Mutating a nanobody against a Burkholderia DUF2622 domain-containing protein

The target, a DUF2622 domain-containing protein from Burkholderia: MARFVVRVELHSATWQDYENLHVRMNAIGLGRKIQGANGVWHDLPPAEYYGEGDVSRDDVLAGVKAVAEKVKTSFSVLVTESVTSAWYNLPLSK

The starting nanobody (VHH): QVQLVESGGGSVQAGGSLRLSCAASGVTSSTLGMGWFRQAPGKQREFVAAILLSDGSTYYADSVKGRFTITRDNAKNTMYLQMDSLKPEDTAVYYCNAVSSDDRGGPRRYWGQGTQVTVSS

Modelled complex:
């Protein structure tokens, strides 16, 4: 089971564009929350996403590109396959 | 929990067509999207197509655009993949999947067992 952290930057975008992006990303298994070792969920920073799956990094990138294209014509995407993650001061999810 | 059963796989000659079906049970209002992935021998599973349940938006891998069409019958909780102009490189096991949101959790992905598609040259 591979783990992925994804960052998307929509160029010349509104806050509504990012809300649209979040909904579409969530539907392909990339949410804006991450779970700590203690089972507690935290909100990721803006435009960061986390997901797990038996898929390749390149496939994750292809899916994210397809989703982002529906929101804006110009964007940047970074997909990282992670071993683990650590953080400081991420808000607790509600 | 969501359970997914694929059908419609088989053998076909290049240039032919097939239609895959994915019957879903346990689908709730928390189900966000459905889609298809495929895995050729010795390769990792790759994205093929997806449909967003809220507005019906569809997404395709570049390798299948214009040849494959994903649709959904809401009344039957069944998703379809129409595959036209098939090529030998489309040979793979095709898996349907669903993504659901759960309370206090992020999205969760569910997989079917797969159906074999074989395209002969």
């Amino acid at each position: 089971m591979a783990r992925f952290v994804v960052r998307v930057e929509l160029h010349s975008a509104t806050w509504q564009d990012y809300e649209n992006l979040h909904v579409r990303m969530n539907a392909i298994g990339l949410g804006r929350k991450i779970q700590g070792a203690n089972g507690v969920w935290h909100d990721l920073p803006p435009a960061e996403y986390y997901g797990e799956g038996d898929v390749s990094r390149d496939d994750v990138l292809a899916g994210v590109k397809a989703v982002a294209e529906k929101v804006k014509t110009s964007f940047s995407v970074l997909v990282t396959e992670s071993v683990t993650s650590a953080w400081y001061n991420l808000p607790l999810s509600k | 929990q969501v359970q997914l059963v694929e059908s419609g796989g088989g053998s076909v000659q290049a240039g032919g067509s097939l239609r895959l079906s994915c019957a879903a049970s346990g689908v709730t209002s928390s189900t966000l999207g459905m889609g298809w992935f495929r895995q050729a021998p010795g390769k990792q599973r790759e994205f093929v197509a997806a449909i967003l349940l809220s507005d019906g938006s569809t997404y395709y891998a570049d390798s299948v655009k214009g040849r494959f069409t994903i649709t959904r019958d809401n009344a039957k909780n069944t998703m379809y993949l129409q595959m036209d102009s098939l090529k030998p490189e489309d040979t793979a096991v095709y898996y349907c999947n669903a993504v659901s949101s759960d309370d206090r959790g992020g999205p969760r992905r569910y997989w079917g067992q797969g159906t074999q598609v074989t395209v002969s040259s």

Residues are numbered sequentially along each chain, without an antibody numbering scheme. All structures and outcomes here come from computation and have not been checked by experiment.

The site centres on two helical stretches of the target, one around R24 to I28 and the other from D59 to K70. In the starting model, the nanobody's L32 in CDR1 and L52 in CDR2 lie against the first helix, while its D55, S57 and Y59 make polar contacts with target R24. Y59 also reaches the second helix. CDR3 runs over the target's G29 loop and out to W41 on a strand, and the nanobody's framework residues F37 and W111 rest on target V55. Each design below is made from, and compared with, the working design, meaning the best one so far.

Design 1. Binding-wise, the R104D+G106R variant is predicted to be unchanged. Both mutations are in CDR3. R104 makes a backbone hydrogen bond to target W41, whereas D104 makes one to target K33. G106 only grazes W41, but R106 lies against it, as arginine often does with an aromatic ring, and the nanobody's P107 picks up target N26. Gains and losses may cancel, though the two mutations cannot be separated here. The starting sequence remains the working design.

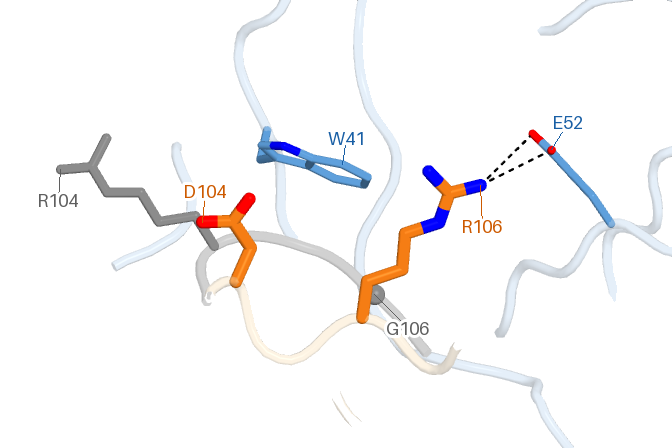
R104D+G106R near target W41 and E52, with old side chains in gray, new ones in orange and target residues in blue. Each close-up shows one of several predicted models, with close polar atoms joined by dashes; only those that persist from model to model count as bonds in the text.

Design 2. G105Y is predicted to weaken binding to the target. This CDR3 glycine sits at the fringe of the interface, just brushing target W41. A tyrosine could in principle stack there, but the variant cannot be placed on the target with confidence, so there are no new contacts to explain the loss. The mutation is dropped.

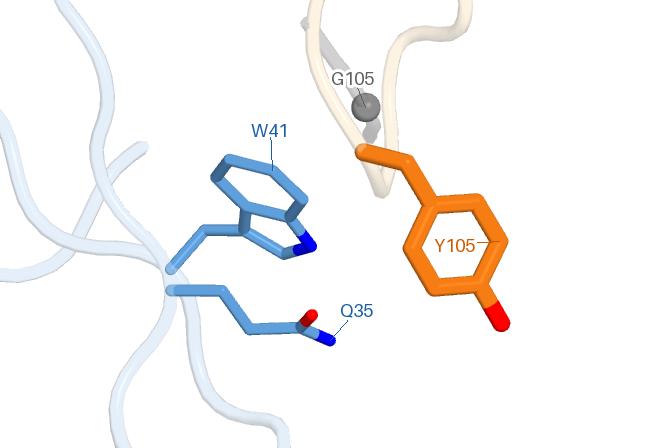
G105Y with target Q35 and W41.

Design 3. Expected consequence of G33V+V99R: weakened binding. G33 in CDR1 makes glancing contact with target A27, and V99 in CDR3 covers target A27, I28 and G29. The variant has no reliable pose. Both mutations add bulk over the end of the first helix, and one puts a charge on a nonpolar patch, so either could be responsible. Neither is kept.

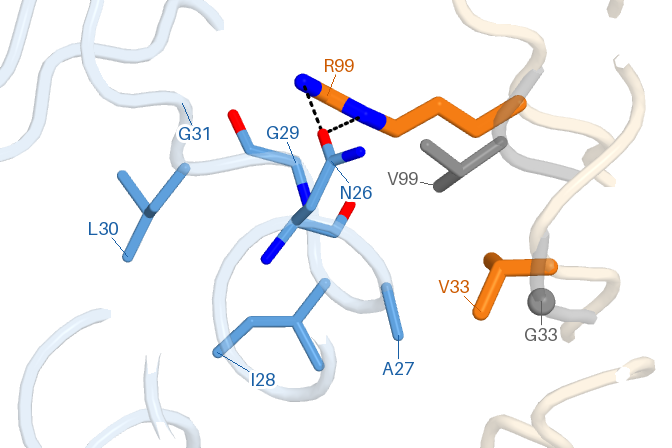
G33V+V99R with target residues N26 through G31.

Design 4. Binding-wise, G33L+D55Q is modelled as impaired. Leucine puts a larger side chain next to target A27, and glutamine removes the CDR2 charge that forms a salt bridge with target R24. The model does not settle on a binding mode, and crowding and the lost charge are both plausible causes. The working design stays as it is.

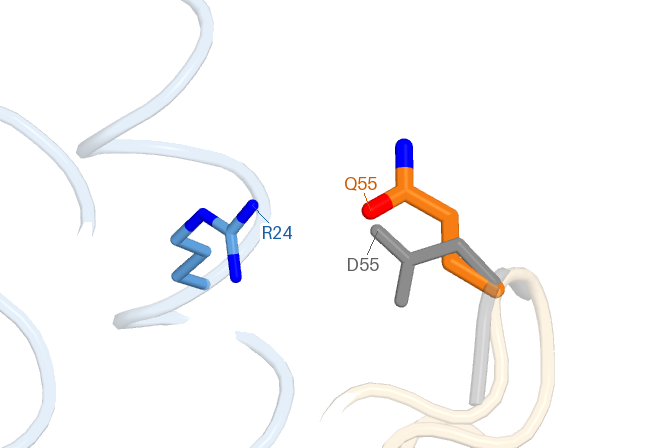
D55Q beside target R24, with the variant laid onto the earlier design's pose.

Design 5. G33R weakens predicted binding to the target. Once more the pose is uncertain, but this time the mutation stands alone. Valine, leucine and arginine at nanobody position 33 have now all appeared in poorer designs. My inference is that there is little room beside target A27, or that CDR1 needs the backbone freedom of glycine. G33 stays.

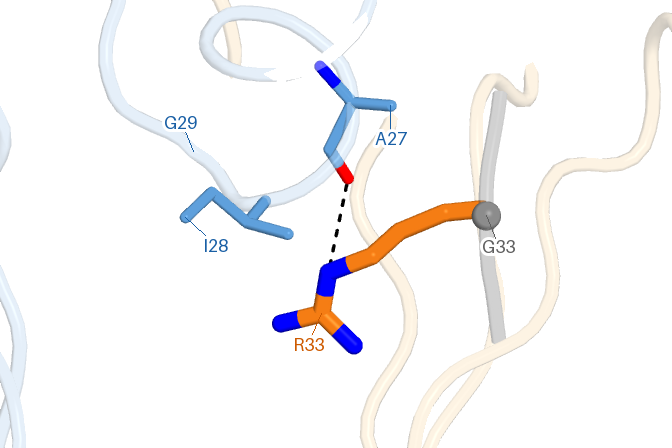
G33R with target A27, I28 and G29.

Design 6. Computed consequence of S57N: weakened binding. S57 in CDR2 hydrogen-bonds to target R24. Asparagine can accept a hydrogen bond too, but it is longer and may fit poorly among the nanobody's D55 and Y59, which engage the same arginine. With no dependable pose for the variant, that remains a guess. Serine is retained.

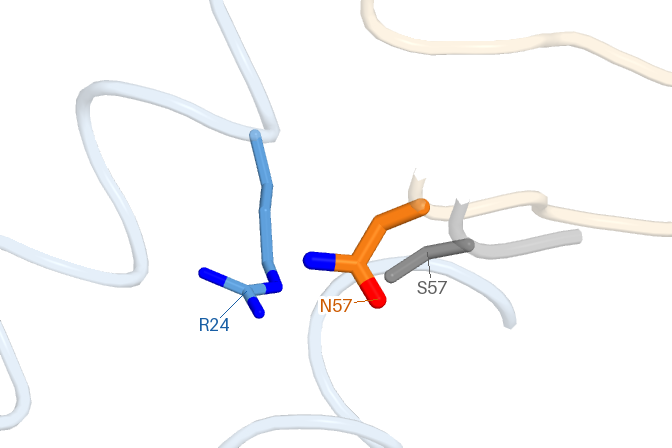
S57N beside target R24.

Design 7. In binding terms, the L32I variant is predicted to be improved. L32 lies on target N26 and A27, while I32 keeps only N26. The neighbours adjust: the nanobody's F47 gains target I28, its L52 gains V23 and its Y59 gains A27, while its V99 lets go of A27 and I28. Moving the branch closer to the backbone seems to let the first helix settle toward CDR2 and the framework, so the benefit is probably indirect. L32I becomes the working design.

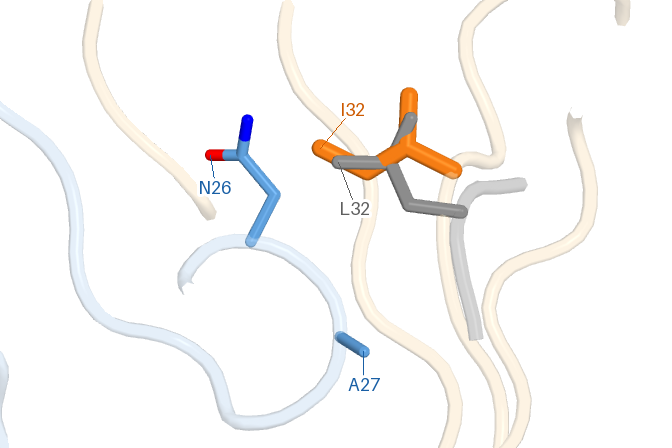
L32I with target N26 and A27.

Design 8. G105Y, now on the L32I background, leaves modelled binding to the target about unchanged. The glycine is in faint contact with target K33 and W41, and the tyrosine does lie against W41. The mutation is tolerated here, unlike in design 2, but the added aromatic contact brings no evident benefit. It is not carried forward.

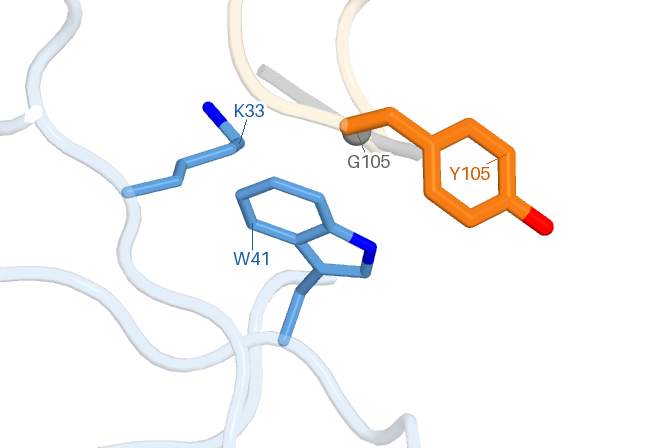
G105Y with target K33 and W41.

Design 9. Predicted consequence of G106R alone: weakened binding. G106 hardly reaches target K33 and W41, whereas R106 lies against both. More contact thus comes with a poorer result. Bringing a positive charge up to K33 could offset whatever the tryptophan offers, although the contacts do not establish this. The working design keeps G106.

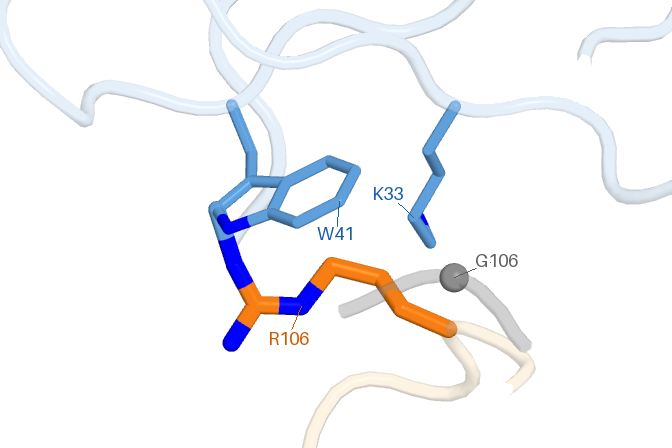
G106R with target K33 and W41.

Design 10. As for binding, the L52F variant is computed to be severely impaired. L52 sits in the middle of the CDR2 contact, against V23, R24 and A27 on the target's first helix. Phenylalanine is just as hydrophobic in character, but larger and flat, and the variant has no convincing docked arrangement. This suggests a position that selects for shape as well as hydrophobicity. Leucine stays.

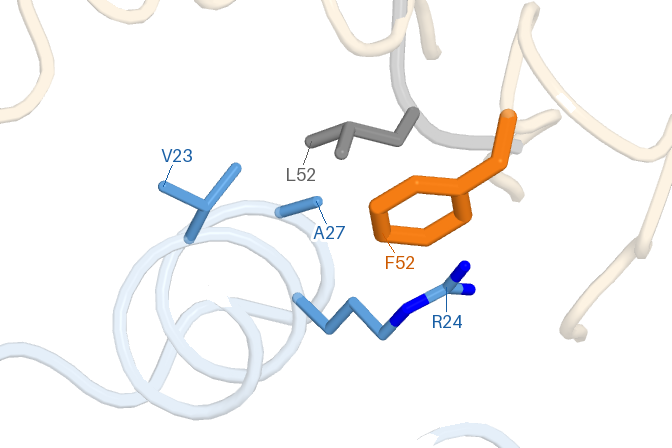
L52F with target V23, R24 and A27.

Design 11. R109W is expected to leave binding to the target essentially unchanged. R109 in CDR3 hydrogen-bonds to the backbone of target I28. W109 instead bonds to the backbone of target E52 and spreads over G29, G53 and V55. Elsewhere, the nanobody's L52 gains target N26 and its R104 engages W41, while its P107 loses G31. Both side chains can donate a hydrogen bond to exposed backbone, which may be why they come out about equal. R109 is kept.

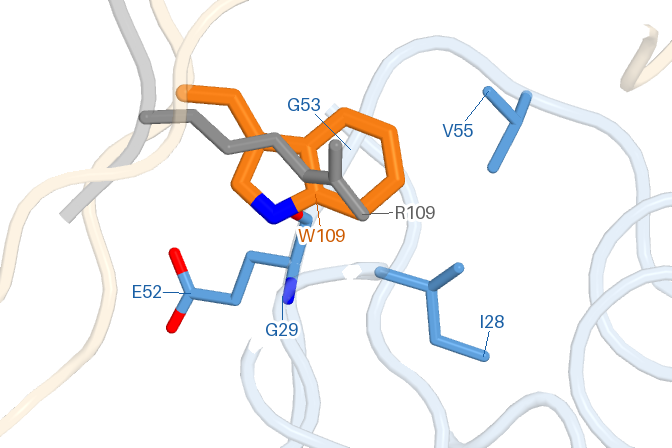
R109W with target I28, G29, E52, G53 and V55.

Design 12. Modelled consequence of L52G+S57R: greatly weakened binding. Glycine strips away the nanobody side chain that covers target V23, R24 and A27, and arginine replaces a hydrogen-bond partner of R24 with a like charge. No trustworthy pose emerges. Either change could be costly, and the pair does not tell us which matters more. Both are discarded.

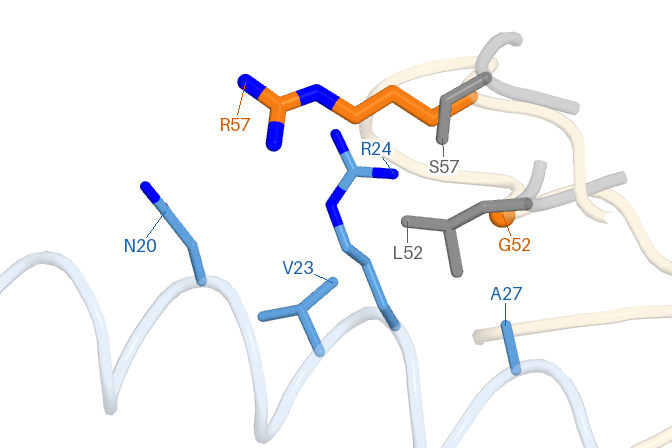
L52G+S57R with target N20, V23, R24 and A27.

Design 13. Binding-wise, Y59W+R104Y is predicted to be badly impaired. Y59 in CDR2 bridges the target's helices, hydrogen-bonding to R24 and lying against R24, A27, A66, V67 and K70. R104 in CDR3 only skims target K33, W41, S93 and K94. The variant's placement is unresolved. Tryptophan lacks the hydroxyl and needs more room, which makes Y59W a natural suspect, but R104Y cannot be excluded. The working design is still L32I.

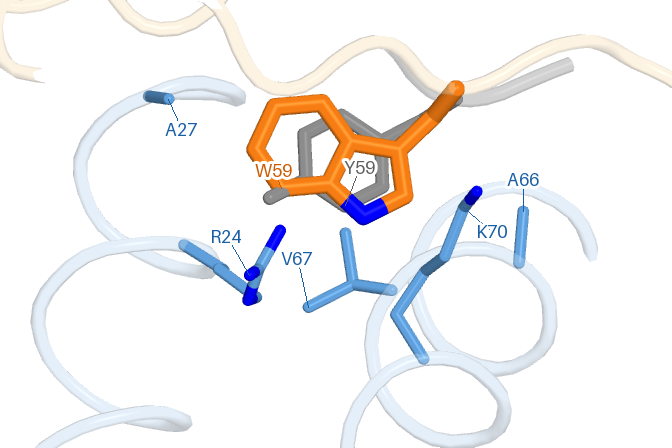
Y59W with target R24, A27, A66, V67 and K70.

Design 14. P107K greatly strengthens predicted binding to the target. P107 in CDR3 lies on target G29 and G31, and K107 keeps only G29. The nanobody's L52 gains target N26 and its R104 settles onto W41, while its Q44 leaves S56 and its S57 loses the hydrogen bond to R24. That bond is apparently dispensable here. The lysine makes no salt bridge, and these contacts do not explain so large a gain. Releasing the proline's constraint may let CDR3 sit better. The working design is now L32I+P107K.

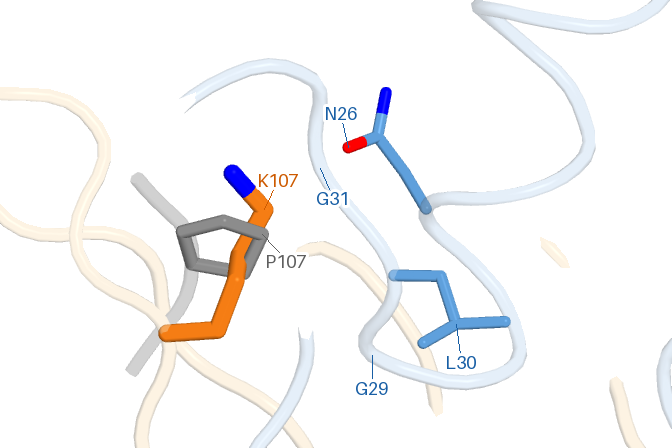
P107K with target N26, G29, L30 and G31.

Design 15. Expected consequence of R104Y+K107F: much weaker binding. R104 rests on target W41 and K107 on target G29. With both flexible, charged CDR3 side chains turned into aromatic rings, the model finds no secure pose. R104Y also appears in design 13, another large loss, but it is never tested alone, so the blame cannot be assigned. Neither mutation is kept.

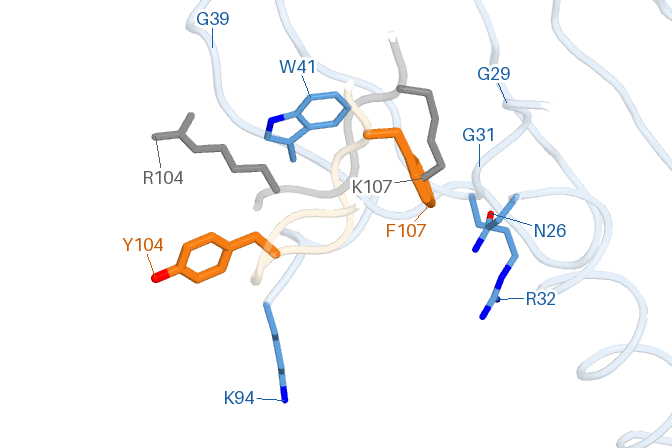
R104Y+K107F with target N26, G29, G31, R32, G39, W41 and K94.

Design 16. For binding, the I32S+G106R variant is computed to be improved. I32 simply lies against target N26, whereas S32 keeps that contact and adds a hydrogen bond to the N26 backbone. A small hydroxyl suits the end of a helix, where carbonyls are often exposed. R106 takes over the contact with target W41 from the nanobody's R104, and does not lie against K33 as it did in design 9. That earlier loss makes it tempting to credit the serine, but the background has changed and neither mutation is isolated here. Both are carried forward.

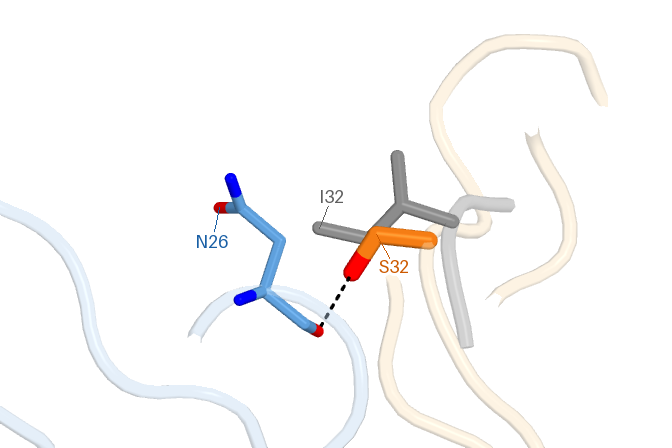
I32S beside target N26.

This design is the best overall. It differs from the start by L32S+G106R+P107K, has a confidently modelled interface, and is predicted to bind far better than the starting nanobody.

The final sequence: QVQLVESGGGSVQAGGSLRLSCAASGVTSSTSGMGWFRQAPGKQREFVAAILLSDGSTYYADSVKGRFTITRDNAKNTMYLQMDSLKPEDTAVYYCNAVSSDDRGRKRRYWGQGTQVTVSS

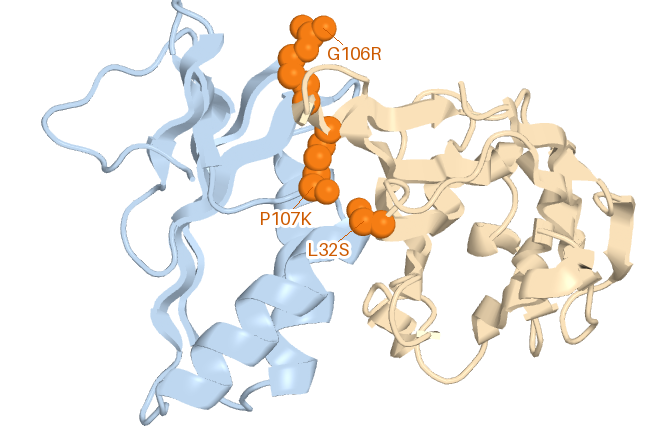
The whole final complex, with the target in pale blue, the nanobody in pale orange and the side chains that differ from the start as orange spheres.

The predictions favor a binder that fits closely around the target's first helix and bridges to the second. That means leucine at nanobody position 52 against target V23, N26 and A27, and tyrosine at 59, bonding to target R24 and reaching A66, V67 and K70. At nanobody position 32, both isoleucine and, alongside R106, a serine that bonds to the target N26 backbone do better than the original leucine. The nanobody's framework supplies support that these designs leave untested: F37 and W111 cover target V55, F47 lies on A62 and G63, and D62 and K65 form salt bridges with target K65 and E69 respectively, although each also sits near a like charge.

In CDR3, the clearest predicted gain comes from lysine in place of proline at 107, over target G29. Position 109 accepts arginine or tryptophan, each bonding to target backbone. Arginine at 106 belongs to the best design but depends on its background, and extra contact with target W41 is no guarantee of improvement. The predictions argue against replacing the nanobody's G33, exchanging its L52 for phenylalanine, or putting asparagine at 57. They also disfavor, though only in combination with other mutations, glycine at 52, glutamine at 55, arginine at 57 or 99, tryptophan at 59, tyrosine at 104 and phenylalanine at 107.